# Side-chain replacements in a minibinder for UreE

The target was the urease accessory protein UreE from Paenibacillus azoreducens: MIIEEIIANIEHLDREEIGKRHIEKVYLESADLVKRIQRVTTDHGNEIGIRLKQQRDLVAGDVLYMDDKNMIIVDVHSDDLLVIRPRSLQEMGNIAHQLGNRHLPAQFERDEMLVQYDYLVEELLVQLHIPHAREERKVKQAFRHIGHSHG

The starting binder was a 69-residue miniprotein: SSDEEAARAIIRVLKRRGGFFDAAGALAALLRFAKRDGADRSVIRELREALDDLSDEAIEALREVERES

Predicted structure:
Amino acid sequence: MIIEEIIANIEHLDREEIGKRHIEKVYLESADLVKRIQRVTTDHGNEIGIRLKQQRDLVAGDVLYMDDKNMIIVDVHSDDLLVIRPRSLQEMGNIAHQLGNRHLPAQFERDEMLVQYDYLVEELLVQLHIPHAREERKVKQAFRHIGHSHG
Amino acid sequence: SSDEEAARAIIRVLKRRGGFFDAAGALAALLRFAKRDGADRSVIRELREALDDLSDEAIEALREVERES
């Protein structure tokens, strides 16, 4: 089976549509979400090829396959994160500026800022007195780095 | 206020920088903070407008924040 297009994301499907189907998952490391061409094995042992025609990353909850009784979705393994909980616009802006200066990618879940664990970032947050915690958590999308993959 | 001025400057940076940040997520989080903290209506309108200028994903993020109110 070769998957060339993402059908939908589970976040945009009705509960009824999801609940009437058996869910099969492809578990990816978050870093592999950027790979538009890859061979993967589902949690049921099925091998599938992904060869996306669209120029986009995979996102957690992406539906790779769907029929009347079954669906295959993308899930992600947890990352070791710093979860940053700014208390104000000023705190969020300050840490966003500092991370930008260091070329560190970040994501948001509601009002929490998520970065991959980095001891120097942890020290910075302590120095700035910005609330944070180190947590293992699934991210929705890959962390993107500008131009540093040229090896 | 100085907080509002800082918020506007940060919005401009987020809109220009792309690539490092989930801009839609960042602007939605800023909007949540502004609404909870009772920021000036002009700041709230500016944040909404910044989100509206983004992709369909950003539009859904804005709707989610509005539903929470």
């Amino acid at each position: 089976m070769i998957i060339e297009e993402i059908i939908a994301n589970i976040e945009h499907l009705d509960r009824e549509e999801i609940g009437k189907r058996h869910i099969e998952k492809v578990y990816l490391e978050s870093a592999d979400l950027v790979k538009r061409i890859q061979r993967v094995t589902t949690d049921h042992g099925n091998e599938i090829g992904i060869r996306l025609k669209q120029q986009r990353d995979l996102v957690a909850g992406d539906v790779l396959y769907m029929d009347d009784k079954n669906m295959i979705i993308v899930d992600v393994h947890s990352d070791d994160l710093l979860v940053i909980r700014p208390r104000s616009l000023q705190e969020m802006g300050n840490i966003a500026h500092q991370l930008g200066n260091r070329h560190l990618p970040a994501q948001f879940e509601r009002d929490e800022m998520l970065v991959q664990y980095d001891y120097l970032v942890e020290e910075l947050l302590v120095q700035l007195h910005i609330p944070h915690a180190r947590e293992e958590r699934k991210v929705k999308q890959a962390f993107r780095h500008i131009g540093h993959s040229h090896g | 206020s100085s907080d509002e001025e800082a918020a506007r400057a940060i919005i401009r940076v987020l809109k220009r920088r792309g690539g490092f940040f989930d801009a839609a997520g960042a602007l939605a989080a800023l909007l949540r903070f502004a609404k909870r903290d009772g920021a000036d209506r002009s700041v709230i309108r500016e944040l909404r407008e910044a989100l509206d200028d983004l992709s369909d994903e950003a539009i859904e993020a804005l709707r989610e924040v509005e539903r929470e109110s």

The target site comprised a helix carrying Leu89, Met92 and Ala96, a strand carrying Phe108, and neighboring loops. The binder initially met it with Ile10 in helix 1, the loop from Phe20 to Asp22, one face of helix 2, and Glu68 in helix 4.

All structures and changes in binding were computed, and none was confirmed by measurement. Each variant was built on and compared with the template, the best design up to that point.

## p.Glu68Val

Bearing p.Glu68Val, the binder was predicted to bind less strongly. Glu68 had formed a salt bridge with target Arg110, which valine cannot make. The variant could not be placed reliably, so the lost charge pair was only a likely explanation.

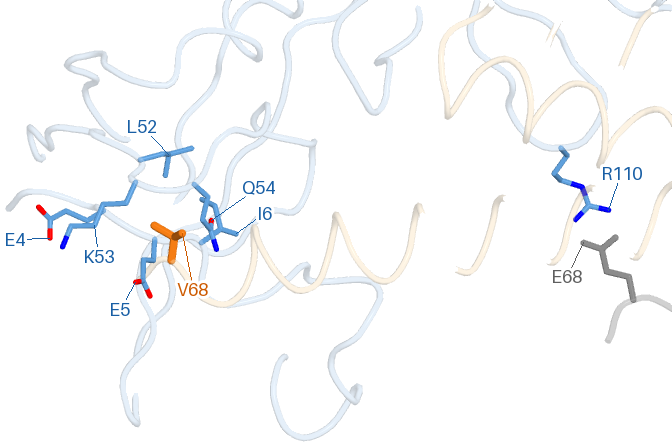
p.Glu68Val laid onto the template's pose near target Arg110, with the old side chain gray, the new one orange and target residues blue. Throughout, dashed lines are the polar contacts of just the one model drawn; a bond that most other predictions lack is treated as absent in the text.

## p.Leu30Asp + p.Phe33Tyr + p.Glu68Gln

The short version for p.Leu30Asp + p.Phe33Tyr + p.Glu68Gln: likely much worse binding. Binder Leu30 and Phe33 had both covered target Leu89 and Met92. Bringing a carboxylate and a hydroxyl to that greasy patch could have been costly, as could neutralizing Glu68, but no dependable pose emerged.

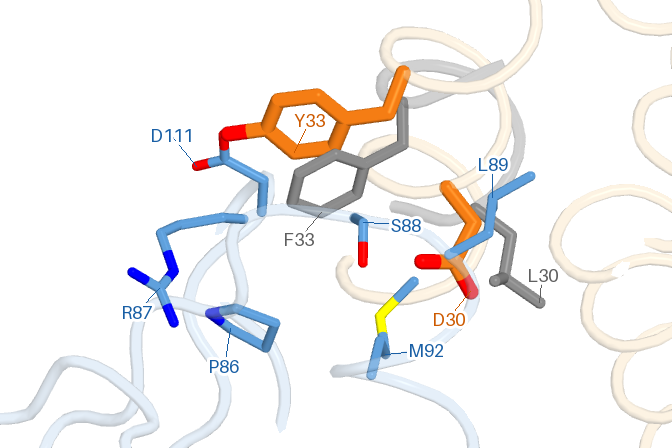
p.Leu30Asp and p.Phe33Tyr laid onto the template's pose near target Leu89 and Met92.

## p.Ala26Gly

The p.Ala26Gly variant was predicted to be about as good a binder as the template, which stayed. Alanine had rested on target Phe108, whereas glycine only grazed it. New contacts, including binder Phe20 with target Leu99 and Leu104, may have offset this and other losses along helix 2.

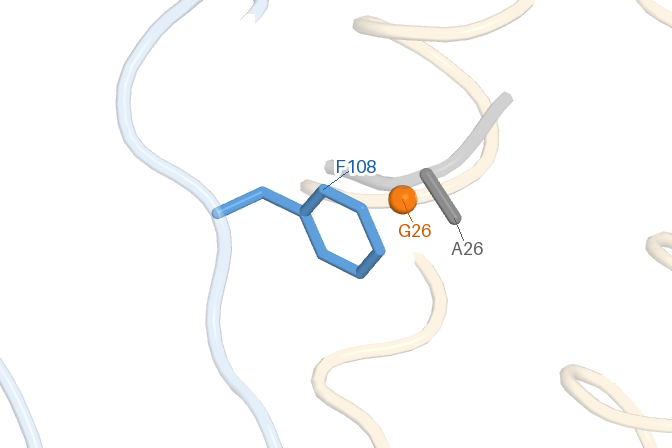
p.Ala26Gly beside target Phe108.

## p.Phe20Tyr

With p.Phe20Tyr introduced, predicted affinity held roughly steady. Tyrosine preserved the contacts with target His103 and Ile146 and the backbone hydrogen bond to Ala106. It also reached Pro105 and His145, without evident benefit, and phenylalanine was retained.

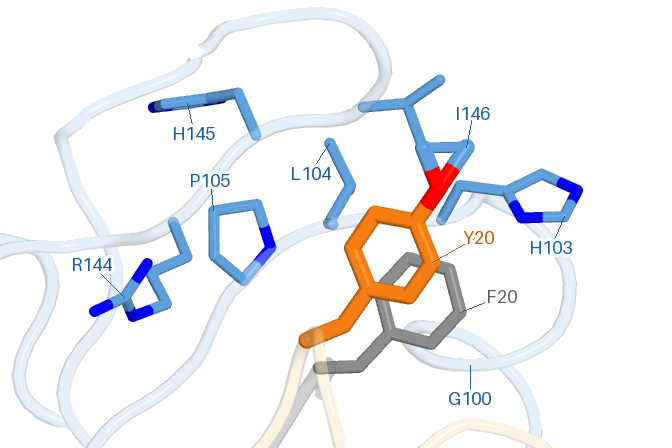
p.Phe20Tyr among target His103, Pro105, His145 and Ile146.

## p.Ala26Tyr + p.Phe33Val

So, p.Ala26Tyr + p.Phe33Val versus the template: the variant was expected to bind more weakly. Its position on the target was uncertain. Tyrosine may have crowded target Phe108, where alanine had fitted, or valine may have covered too little of the surface around target Met92.

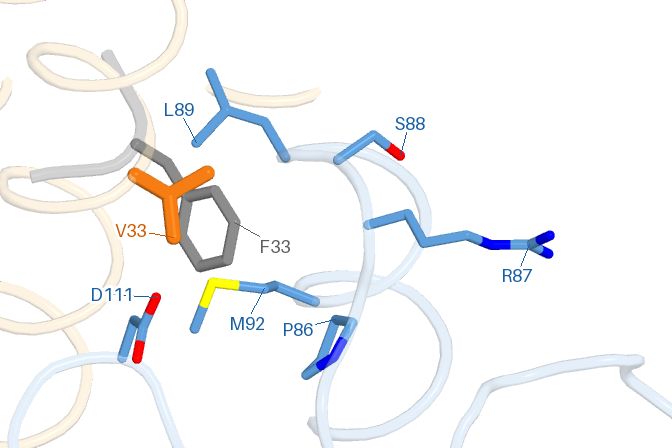
p.Phe33Val near target Ser88, Leu89 and Met92.

## p.Gly19Glu + p.Asp22His

Carrying p.Gly19Glu + p.Asp22His, the binder was predicted to hold the target less strongly. Gly19 had brushed target Arg144, while Asp22 had touched target Gln107 and formed a backbone hydrogen bond with Ala106. Either replacement might have distorted the binder's loop, though no trustworthy pose showed this.

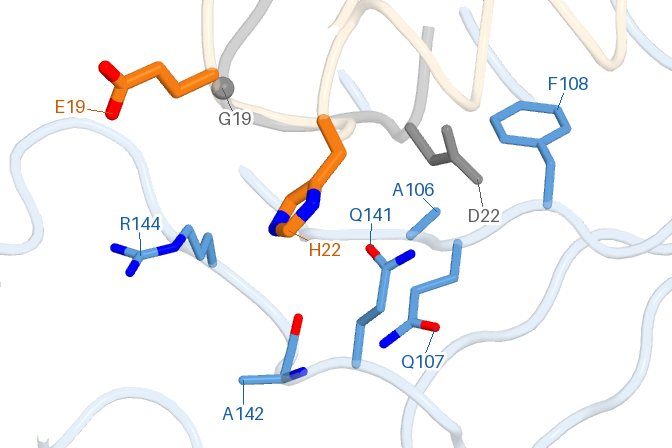
p.Gly19Glu and p.Asp22His near target Ala106, Gln107 and Arg144.

## p.Asp37Asn

In short, p.Asp37Asn meant likely worse binding. Asp37 had only skimmed target Ser88, and the variant's placement was unresolved, so contacts explained little. Asparagine is similar in size but neutral, suggesting that the negative charge mattered.

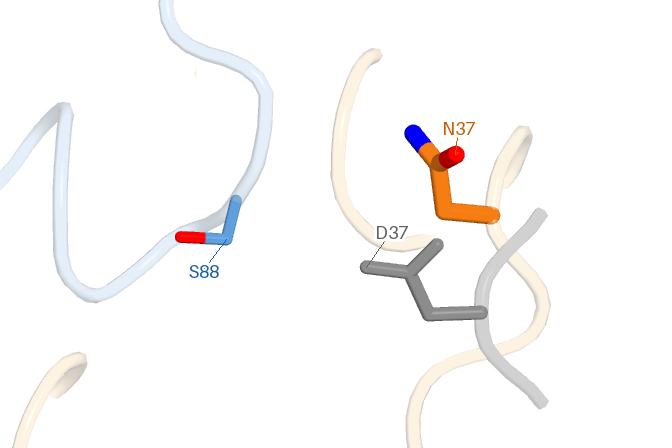
p.Asp37Asn beside target Ser88.

## p.Gly18Ala + p.Phe33Ile

The p.Gly18Ala + p.Phe33Ile variant was a better predicted binder and became the template. Position 18 made no lasting target contact before or after. Isoleucine kept target Ser88, Met92 and Asp111 but gave up Pro86, Arg87 and Leu89, while binder Ala34 reached Leu89 and binder Val13 met target His97. The smaller side chain may have let the helices settle, but neither replacement was tested alone.

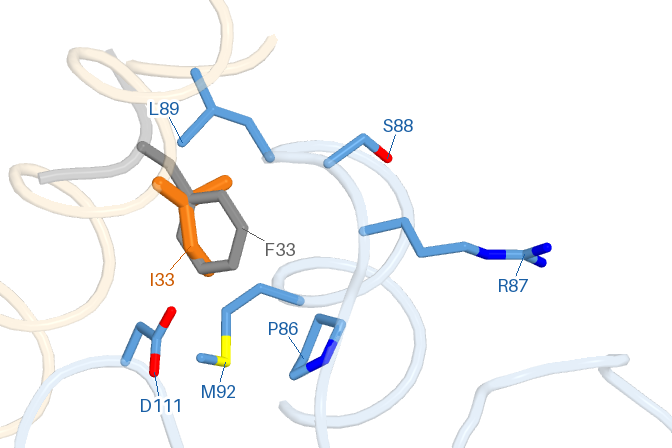
p.Phe33Ile against target Ser88, Met92 and Asp111.

## p.Asp37Glu

With p.Asp37Glu, computed affinity rose, and the replacement was carried forward. Aspartate had lightly touched target Arg87 and Ser88, and glutamate merely grazed Arg87, so contacts did not explain the gain. Glutamate keeps the charge that asparagine lacked and generally suits helices better, which may have helped.

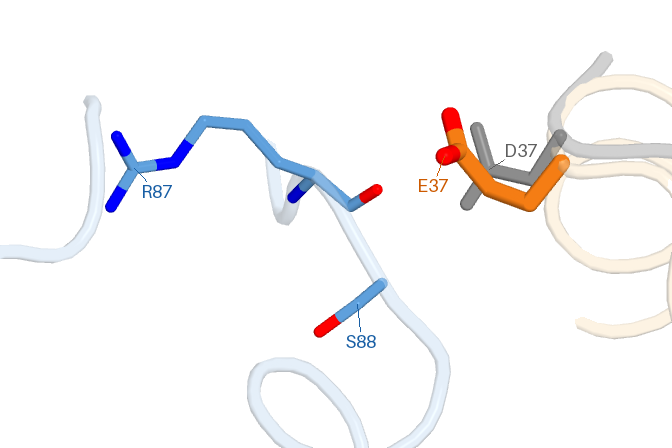
p.Asp37Glu near target Arg87 and Ser88.

## p.Phe20Tyr + p.Ala26Trp + p.Ala29Val

Against the template, p.Phe20Tyr + p.Ala26Trp + p.Ala29Val was expected to bind far more weakly, and its pose was unreliable. Tyr20 had been tolerated earlier, so suspicion fell on the two binder alanines. Both had lain against target Phe108, where larger side chains probably lacked room.

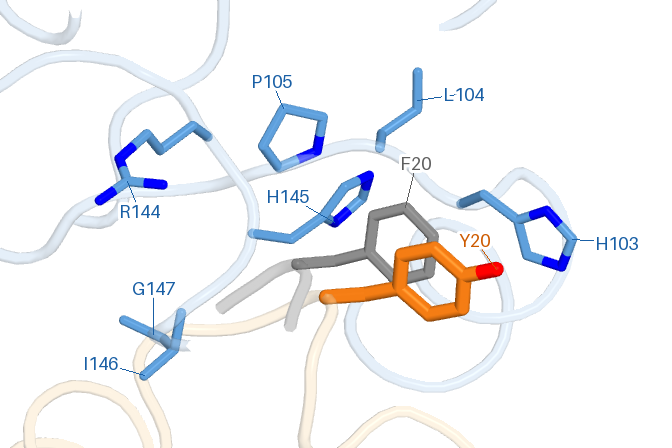
p.Phe20Tyr near target His103, Pro105 and Ile146.

## p.Asp3Glu + p.Ala29Gly + p.Arg32Gln

Bearing p.Asp3Glu + p.Ala29Gly + p.Arg32Gln, the binder was predicted to bind much less strongly. Asp3 had hydrogen-bonded to target Gln90, and Ala29 had touched target Phe108 and Asp111. Arg32, despite the like charge, had leaned on target Arg110 and hydrogen-bonded to its backbone. Any of these could have been lost, and no credible pose distinguished them.

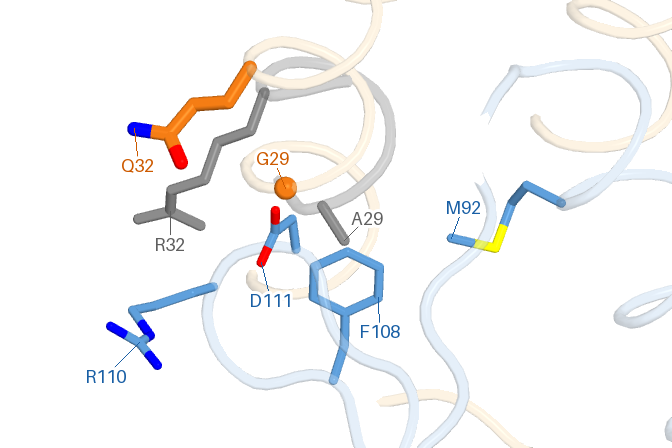
p.Ala29Gly and p.Arg32Gln near target Phe108, Arg110 and Asp111.

## p.Arg17Phe

The short version for p.Arg17Phe: likely better binding, so it joined the template. Arginine had hydrogen-bonded to target Asn101 and the backbone of Gly100. Phenylalanine lay against both instead, and binder Ile33 and Glu37 gained contacts around target Ser88. Glycine leaves the helix surface exposed, which plausibly suited a flat ring.

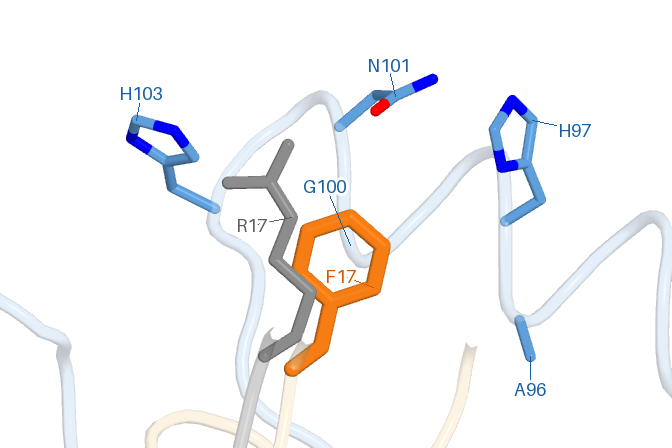
p.Arg17Phe over target Gly100 and Asn101.

## p.Asp22Asn

The p.Asp22Asn variant was a worse predicted binder than the template. By now Asp22 only brushed target Ala106, Phe108 and Gln141, and asparagine added just a faint contact with Arg144. Farther away, binder Glu37 lost its contact with target Ser88 and its hydrogen bond to the Leu89 backbone. Both replacements of Asp22 removed a negative charge, perhaps useful near target Arg144.

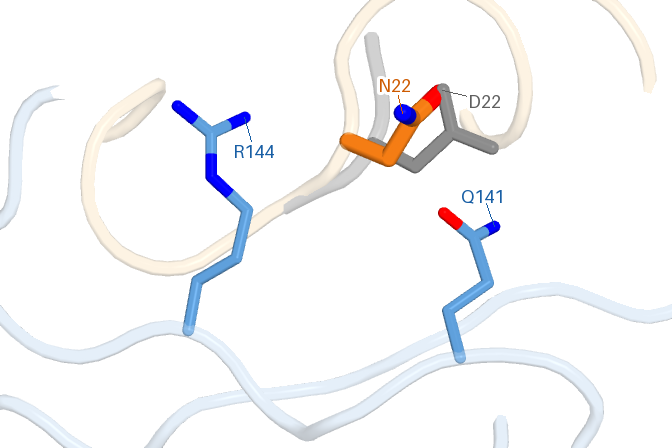
p.Asp22Asn near target Gln141 and Arg144.

## p.Leu30Ala + p.Ala61Leu

With p.Leu30Ala + p.Ala61Leu introduced, modelled affinity rose, and both were kept. Ala30 retained target Met92 but released Leu89, which binder Ala6 and Leu47 now reached, while binder Ile10 gained Met92. Position 61 stayed clear of the target. The pair may have repacked the binder while keeping this patch nonpolar, though their contributions could not be separated.

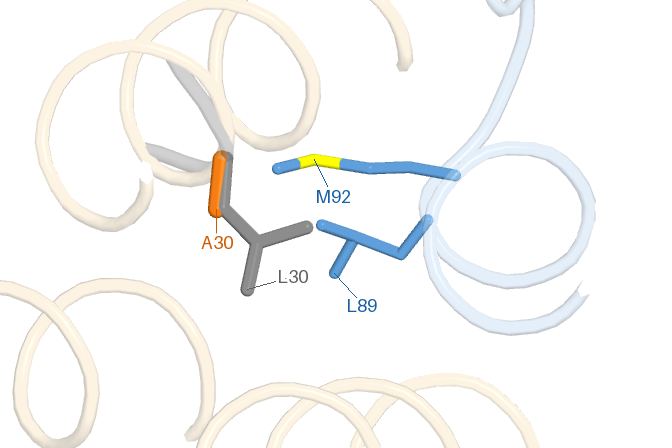
p.Leu30Ala beside target Leu89 and Met92.

## p.Gly25Lys + p.Leu47Phe + p.Asp56Glu

So, p.Gly25Lys + p.Leu47Phe + p.Asp56Glu versus the template: the variant was predicted to bind tighter and replaced it. Gly25 had hardly reached target Phe108, whereas lysine hydrogen-bonded to target Gln141. Phe47 covered target Leu89 as leucine had, and position 56 made no persistent contact. Binder Leu14 took over from Ile10 at target Met92. The new hydrogen bond or larger ring may have helped, but neither was isolated.

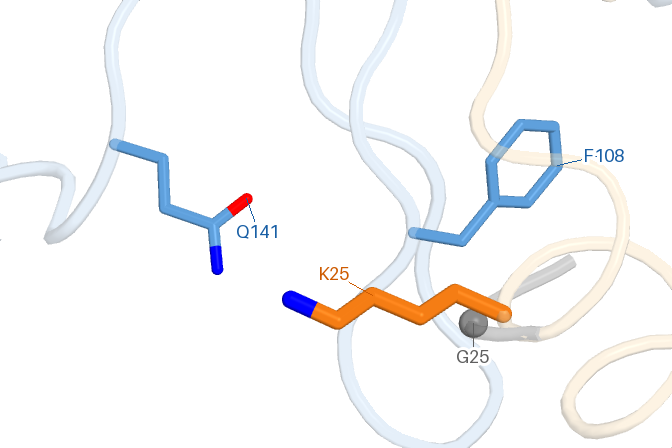
p.Gly25Lys near target Phe108 and Gln141.

## p.Arg36Asn + p.Leu54Asn

Bearing p.Arg36Asn + p.Leu54Asn, the binder had about the same predicted strength, and the template stayed. Arg36 had formed a salt bridge with target Asp111 and a hydrogen bond to the Pro86 backbone. Asn36 hydrogen-bonded to Asp111 instead, and binder Ile33 also touched that residue, perhaps compensating. Position 54 remained outside the interface.

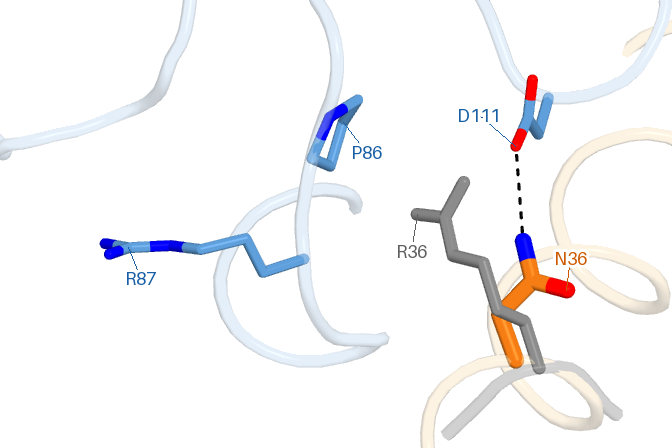
p.Arg36Asn near target Pro86 and Asp111.

## What this target wants from a binder

The best design combined p.Arg17Phe + p.Gly18Ala + p.Gly25Lys + p.Leu30Ala + p.Phe33Ile + p.Asp37Glu + p.Leu47Phe + p.Asp56Glu + p.Ala61Leu. It was predicted to bind far better than the start, with a confidently modelled interface.

Its sequence was: SSDEEAARAIIRVLKRFAGFFDAAKALAAALRIAKREGADRSVIREFREALDDLSEEAIELLREVERES

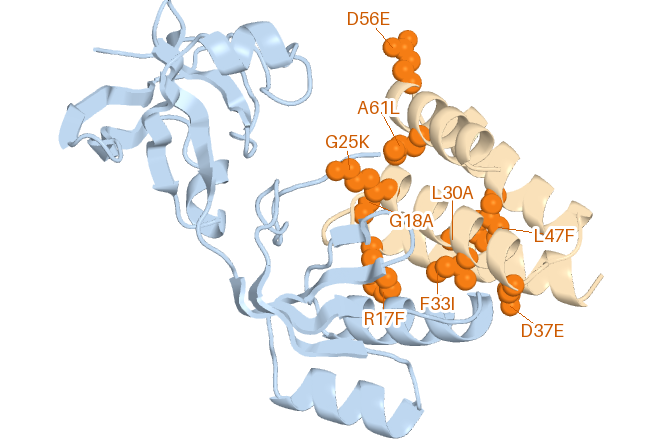
The final complex, with the target pale blue, the binder pale orange and side chains that differ from the start as orange spheres.

The predictions favored nonpolar coverage of the target helix. Binder Ile10, Leu14, Ala30, Ile33, Ala34 and Phe47 surrounded target Leu89 and Met92, while binder Val13 and Phe17 covered the stretch from Ala96 to Asn101. Binder position 20 accepted either phenylalanine or tyrosine, with its backbone bonded to target Ala106, and binder Phe21, never varied, lay against target Leu99 and Phe108. Alanine suited binder positions 26 and 29, facing target Phe108.

Around the rim, the predictions favored acidic side chains at binder positions 22, 37 and 68, with glutamate preferred at 37. Binder Lys25 and Arg32 supplied hydrogen bonds, though neither was tested alone, and the salt bridge from binder Arg36 appeared replaceable. The changes to avoid were neutralizing those acids and, on the weaker evidence of combined replacements, putting bulk against target Phe108 or charge against target Leu89 and Met92.